# Mutating a nanobody against adenosylmethionine decarboxylase

Target, adenosylmethionine decarboxylase: MFGPHLILDLYGCRKDKLRDKSYIKEFLEYLPNELGLTKISEAVVNYYKTPTPGISGFILISESHITVHTFIEEGYAAIDIFSCKEFDADLATKIISETFEPKKLERKLLNRGVHYPMSLRKAIQRNLRERVTYVVK

Starting nanobody, numbered sequentially along the chain: QVQLAETGGGLVQPGGARTLSCAASESISNFNAIGWYRQAPGKPRELVAEIINGRLILYGDSLKGRFTISRDNAANTVNLQMNNLAPEDTALYYCNALLIRGGRTRQYWGQGTQVTVSS

Backbone model:
């Protein structure tokens, strides 16, 4: 298996948090440290106006990323963490929830690259054991 | 130092019910998140239920509405009501609390209480 991919949709967030570019940049710099993930870039954060005002940002971590997209007027944030290294998804969820203070949260945790890096025999065995817990959308 | 103490574990028949309670050494309203995790032998620890920022409730993906988390502010406890228990619910159940202050996180874990579902 290559690694976990945590996908979060946050609804009813505090709008002052969603519009604060510096706050989001600090969040992207902070979260990898708290999850034990290695940063390989500075966080990149940009404001956008169309189709609706928001902030988009990401930070690169070893062989993966963390992204944030906020939709200020809608009170919505889309966040994902993809990592080759295991991380505490429940801790990540709690930190992200504290950061943006949503009223409702939707969450998916996917196992990406189930056959990477393994021989065909190992990949077949692993796929049979784990297929029940895998969610495809 | 925050201390968490779980009670309510034990043996339960399949289809039975049980309430777990987590008492905290300080006000549960002080925590940014507080809830329940479980770990079955040979398996990773998994989220059962937690209350985040006093209002947002998140349940583990596989629980299908059988479990309900609540706060009792008067007793200073966080409770887990478990219904229609099955052998797959056999696990050590842990209370967990999270504090976030000044951009730093601290997690606190209880010692756990065993729930065993057997015929």

All structures here are computed, and every effect on binding is a prediction drawn from them, not a measurement.

## L56D/R104K

This candidate is expected to be a much weaker binder than the starting design, which remains the baseline. Originally, L56 in the nanobody's CDR2 rests against target K104, while R104 in CDR3 only grazes target Y30. Aspartate may forfeit a useful nonpolar contact, but the candidate cannot be placed reliably on the target, and neither mutation is isolated.

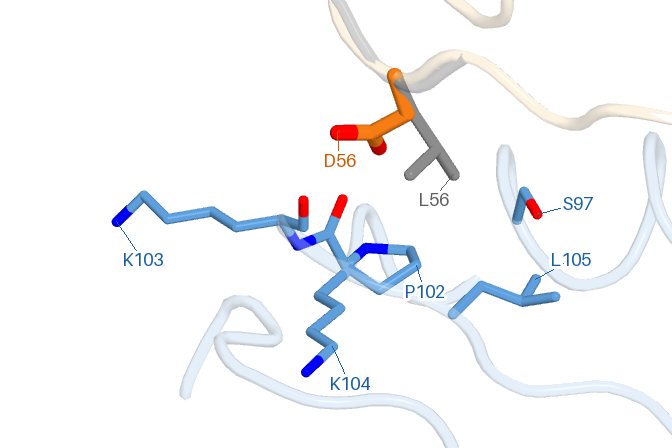
L56D laid onto the earlier pose near target S97 and P102–L105, with the old side chain gray, the new one orange and target residues blue. These views use one predicted model apiece and draw its polar contacts as dashes; only those that persist from model to model count as bonds in the text.

## I52L/T105S

The pair is predicted to be strongly beneficial and becomes the baseline. In CDR2, leucine keeps isoleucine's contacts with target K94 and S97. In CDR3, serine gives up threonine's contact with target I95 but retains the hydrogen bond to target E34 and adds a backbone-mediated one.

Elsewhere, binder N53 trades its hydrogen bond to target E98 for bonds to the side chain and backbone of S97, and binder L56 reaches target K103. Better-seated polar groups may explain the gain, though the mutations cannot be credited separately.

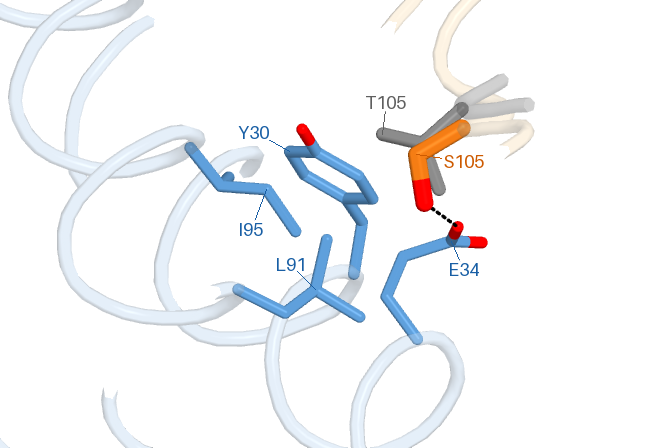
T105S with target Y30, E34, L91 and I95.

## L56F/G103L

These mutations are predicted to destabilize the complex severely and are discarded. Baseline L56 lies along target P102, K103 and K104, and G103 in CDR3 just brushes target Y30 and E34. Both replacements add hydrophobic bulk, but without a dependable model of the complex, neither can be shown to fit poorly.

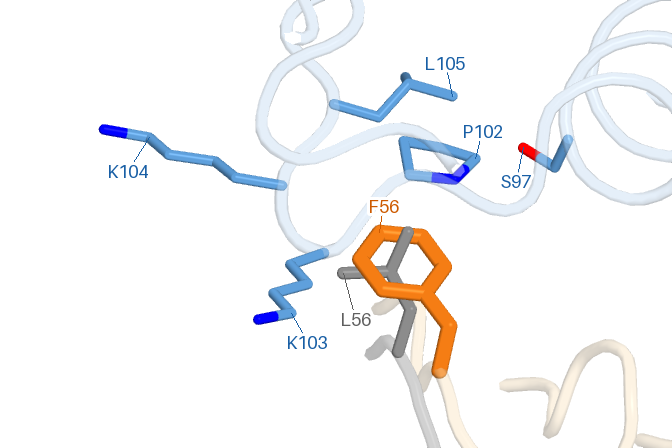
L56F with target S97 and P102–L105.

## I100T/G103A

This combination is expected to hurt considerably, so the baseline stands. Binder I100 in CDR3 covers I95 and E98 on a target helix, whereas G103 contributes little contact. The smaller, more polar threonine may cover that surface less well. No reliable binding arrangement emerges, and alanine could share responsibility.

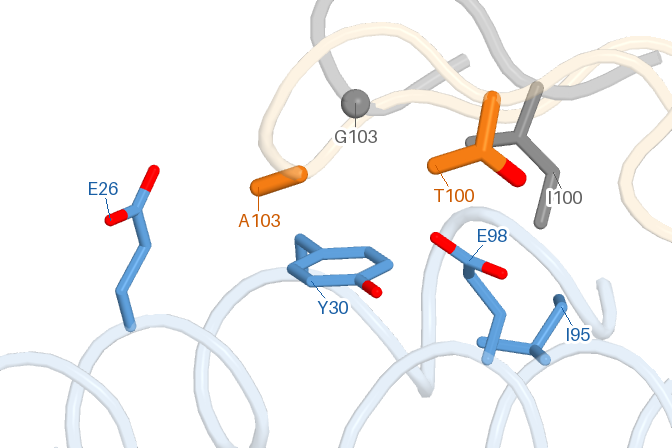
I100T/G103A with target E26, Y30, I95 and E98.

## L52D/G103L

The candidate is predicted to be highly damaging and is dropped. Aspartate puts a charge where binder L52 lies against target K94 and S97, and shedding water there could be costly despite the nearby lysine. However, the binding mode is unresolved, and G103L again replaces a glycine in light contact with the target, so the cause stays ambiguous.

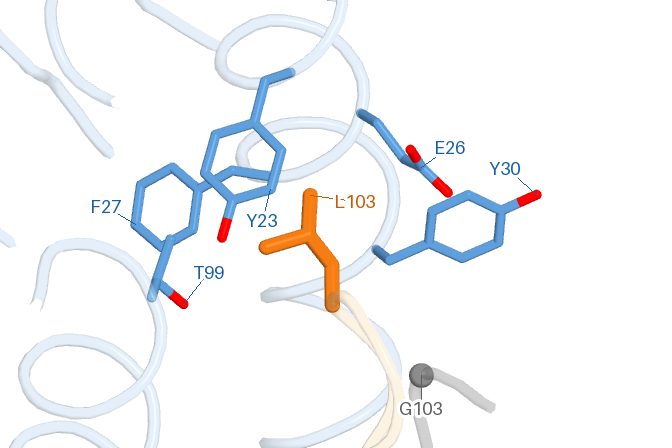
G103L with target Y23, E26, F27, Y30 and T99.

## L52F/N53D/L98Q

Together these are predicted to be strongly deleterious, and none is kept. Binder L52 touches target K94 and S97, N53 hydrogen-bonds to S97, and L98 in CDR3 touches target L91 and K94. Aspartate lacks asparagine's donor group and brings negative charge near target E98, while phenylalanine adds bulk and glutamine adds polarity. With no trustworthy placement, any of them could be responsible.

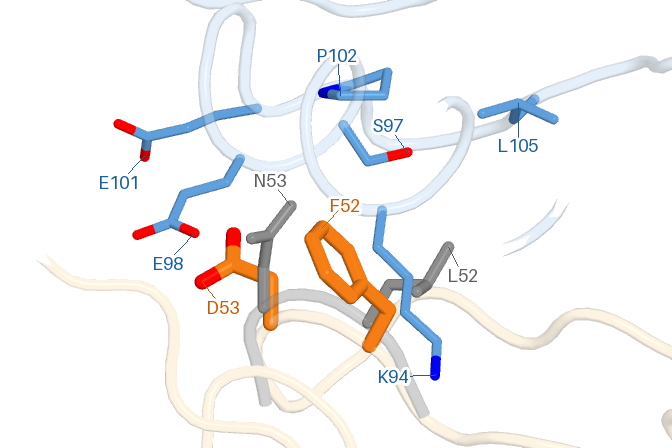
L52F/N53D with target K94, S97, E98, E101, P102 and L105.

## R104E

This single mutation is expected to yield a far weaker binder and is not retained. Binder R104 makes only marginal contact with target E34, yet reversing its charge leaves no well-defined complex. Repulsion from that glutamate is a reasonable inference, since electrostatic effects extend beyond direct contact. The earlier R104K came with another mutation, so whether lysine would suffice is unknown.

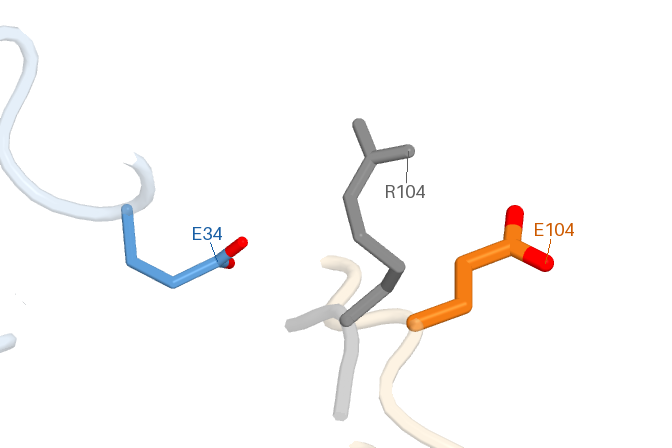
R104E laid onto the earlier pose beside target E34.

## N53E/L56F/R104K

The trio is predicted to destabilize the complex greatly, leaving the baseline unchanged. Glutamate replaces the binder amide that hydrogen-bonds to target S97, phenylalanine replaces the leucine along target P102–K104, and lysine replaces the arginine skimming target E34. An acid at position 53 may suit its acidic surroundings poorly, but the orientation is uncertain, and both other mutations have already appeared in unfavorable candidates.

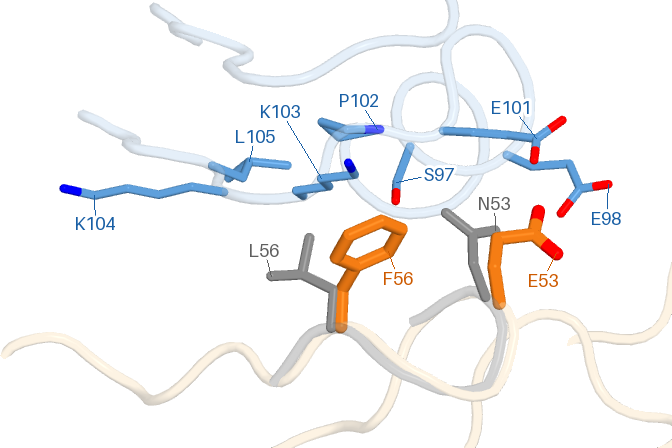
L56F/N53E laid onto the earlier pose near target S97, E98 and E101–K104.

## N53L/R55G/L58I

These CDR2 mutations are expected to hurt substantially and are set aside. Leucine at binder position 53 cannot reproduce the hydrogen bonds to target S97 and merely grazes E98. Position 55 has no consistent target contact before or after, and I58 preserves L58's contact with target L105.

Binder L52 also loses target K94 and S97, and L56 loses target K103. This suggests that N53 helps seat the loop, although the flexibility of a new glycine could also contribute.

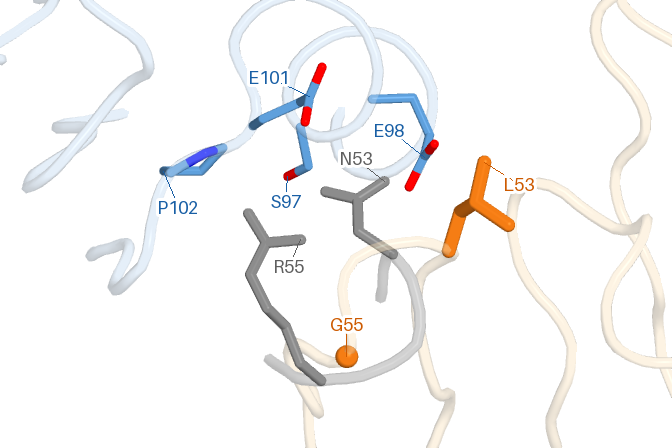
N53L/R55G with target S97, E98, E101 and P102.

## N53D/R55N/L56Y

This candidate is predicted to be severely deleterious and is not carried forward. It alters the binder's hydrogen-bonding partner for target S97, removes an arginine with no lasting contact, and puts an aromatic ring where leucine meets target P102–K104. Its position on the target is unresolved. The result fits a preference for N53 and L56 without establishing either individually.

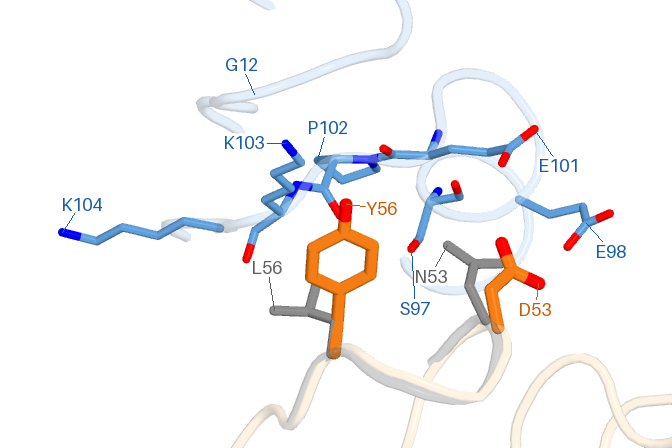
L56Y/N53D laid onto the earlier pose near target G12, S97, E98 and E101–K104.

## E50R

The mutation is predicted to be very damaging, so glutamate stays. Binder E50 in CDR2 sits against target K94, with which it forms a salt bridge in the starting design. Arginine would put a larger, positively charged side chain beside that lysine. Repulsion or crowding is the likely explanation, although no credible complex is available to show it.

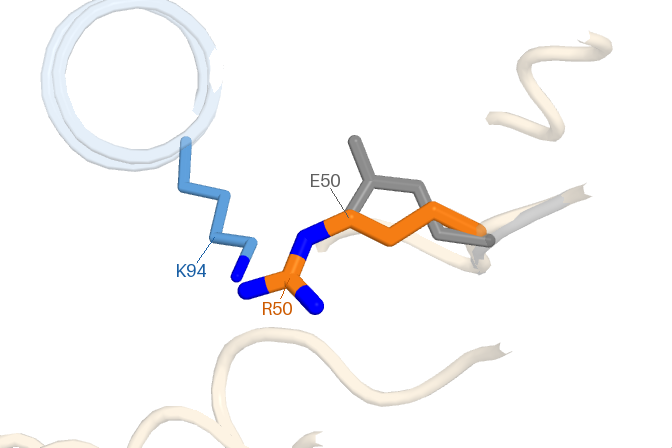
E50R laid onto the earlier pose beside target K94.

## G103R

This mutation is expected to make a stronger binder, and the candidate becomes the baseline. Where glycine only brushed target Y30 and E34, arginine lies against Y30 and E26 and forms a salt bridge with E26. These gains apparently outweigh the loss of binder L56's contact with target K103.

Position 103 therefore has room for a large side chain. Arginine offers a long stem and a complementary charged tip, a combination missing from the alanine and leucine tried earlier.

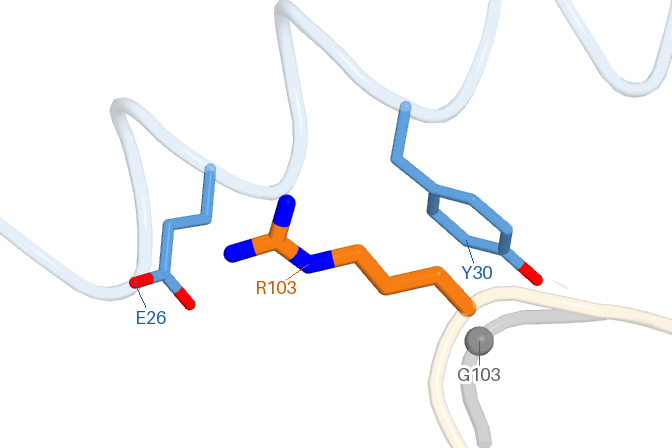
G103R with target E26 and Y30.

## L98A/L99V/G102N

These CDR3 mutations are predicted to be advantageous, and all enter the baseline. Shortening binder L98 to alanine gives up target L91 but keeps K94, which binder I100 now also touches. Positions 99 and 102 make no persistent target contact in either form. The loop may settle more comfortably, but the contacts do not clearly explain the gain or assign it to one mutation.

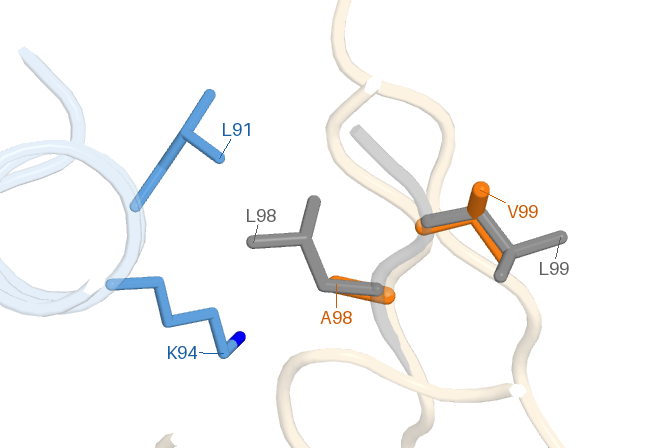
L98A/L99V with target L91 and K94.

## L56W/R103E/Q107R

The combination is expected to be a much weaker binder and is discarded. Binder L56 previously touched target L105; tryptophan spreads across target S97, P102, K104 and L105 and hydrogen-bonds to the backbone of P102 and K103. In CDR3, however, E103 loses the contacts with target E26 and Y30 and approaches the like-charged E34. Replacing binder Q107 removes hydrogen bonds to target D88 and K94 and contact with L91. The new arginine forms a salt bridge with target D90 but lies near the target's own R107.

The whole nanobody shifts. Its I100 gains target D90 and L91, and its S105 backbone bonds to target D88, but A33 loses K94 and framework Y37 loses both D90 and K94. The new contacts probably cannot offset the charge conflicts and the loosened hold on K94.

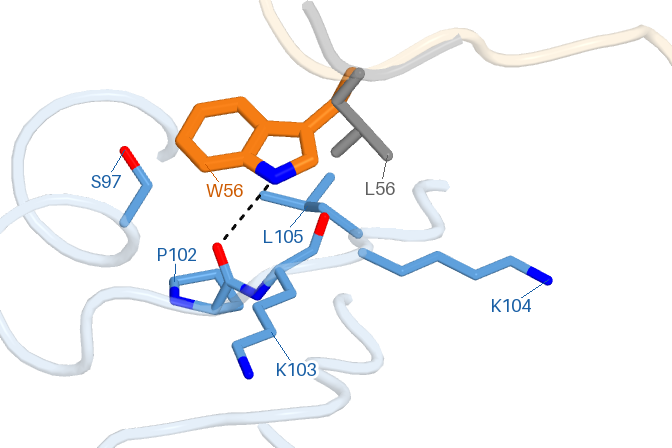
L56W with target S97 and P102–L105, the old binder laid onto the new pose.

## L52H/R55S

This pair is expected to help and is carried forward. Histidine keeps binder L52's contacts with target K94 and S97, extends to T93, and adds a hydrogen bond to S97. Serine gives up only binder R55's glancing contact with target E101 and P102. A compact ring that can both pack and hydrogen-bond plausibly suits this site better than the aspartate or phenylalanine tried earlier, though R55S may also contribute.

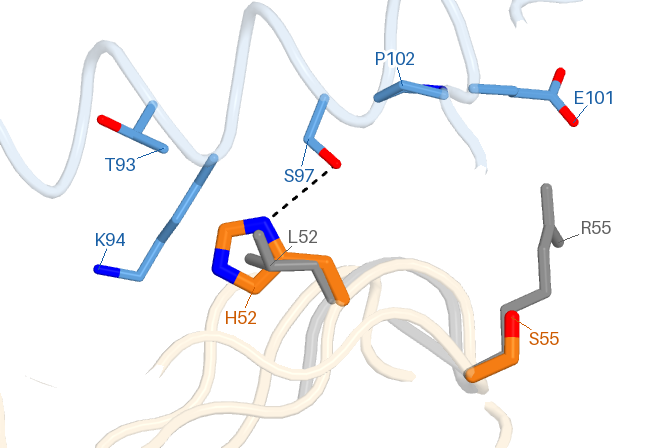
L52H/R55S with target T93, K94, S97, E101 and P102.

## The resulting design

The best design carries I52H/R55S/L98A/L99V/G102N/G103R/T105S. It is expected to be a much stronger binder than the starting nanobody, and its interface is modeled with confidence.

Final sequence: QVQLAETGGGLVQPGGARTLSCAASESISNFNAIGWYRQAPGKPRELVAEIHNGSLILYGDSLKGRFTISRDNAANTVNLQMNNLAPEDTALYYCNAAVIRNRRSRQYWGQGTQVTVSS

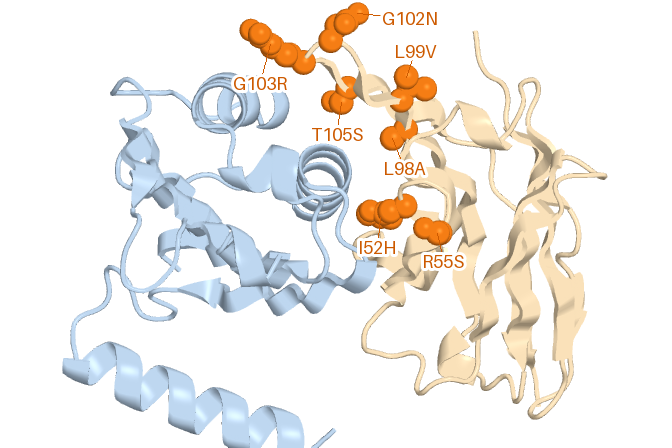
The final complex, with the target pale blue, the binder pale orange and side chains that differ from the start as orange spheres.

## What this target wants from a binder

The predictions favor surrounding target K94 with an acid at binder position 50, hydrogen-bonding side chains at Y37 and Q107, and nonpolar contacts from A33, A98 and I100. Along the same helix, target S97 is well served by histidine at binder position 52 and asparagine at 53. Leucines at binder positions 56 and 58 meet the target strand at K104 and L105.

On the target helix bearing E26, Y30 and E34, the predictions favor arginine at binder positions 103 and 104 and a small hydroxyl side chain at 105.

The clearest things to avoid are arginine at binder position 50 and glutamate at 104, each predicted to be damaging alone. Replacing N53, putting an aromatic or acidic residue at 56, making 100 polar or making 103 acidic also looks unfavorable, though that evidence comes only from combined mutations.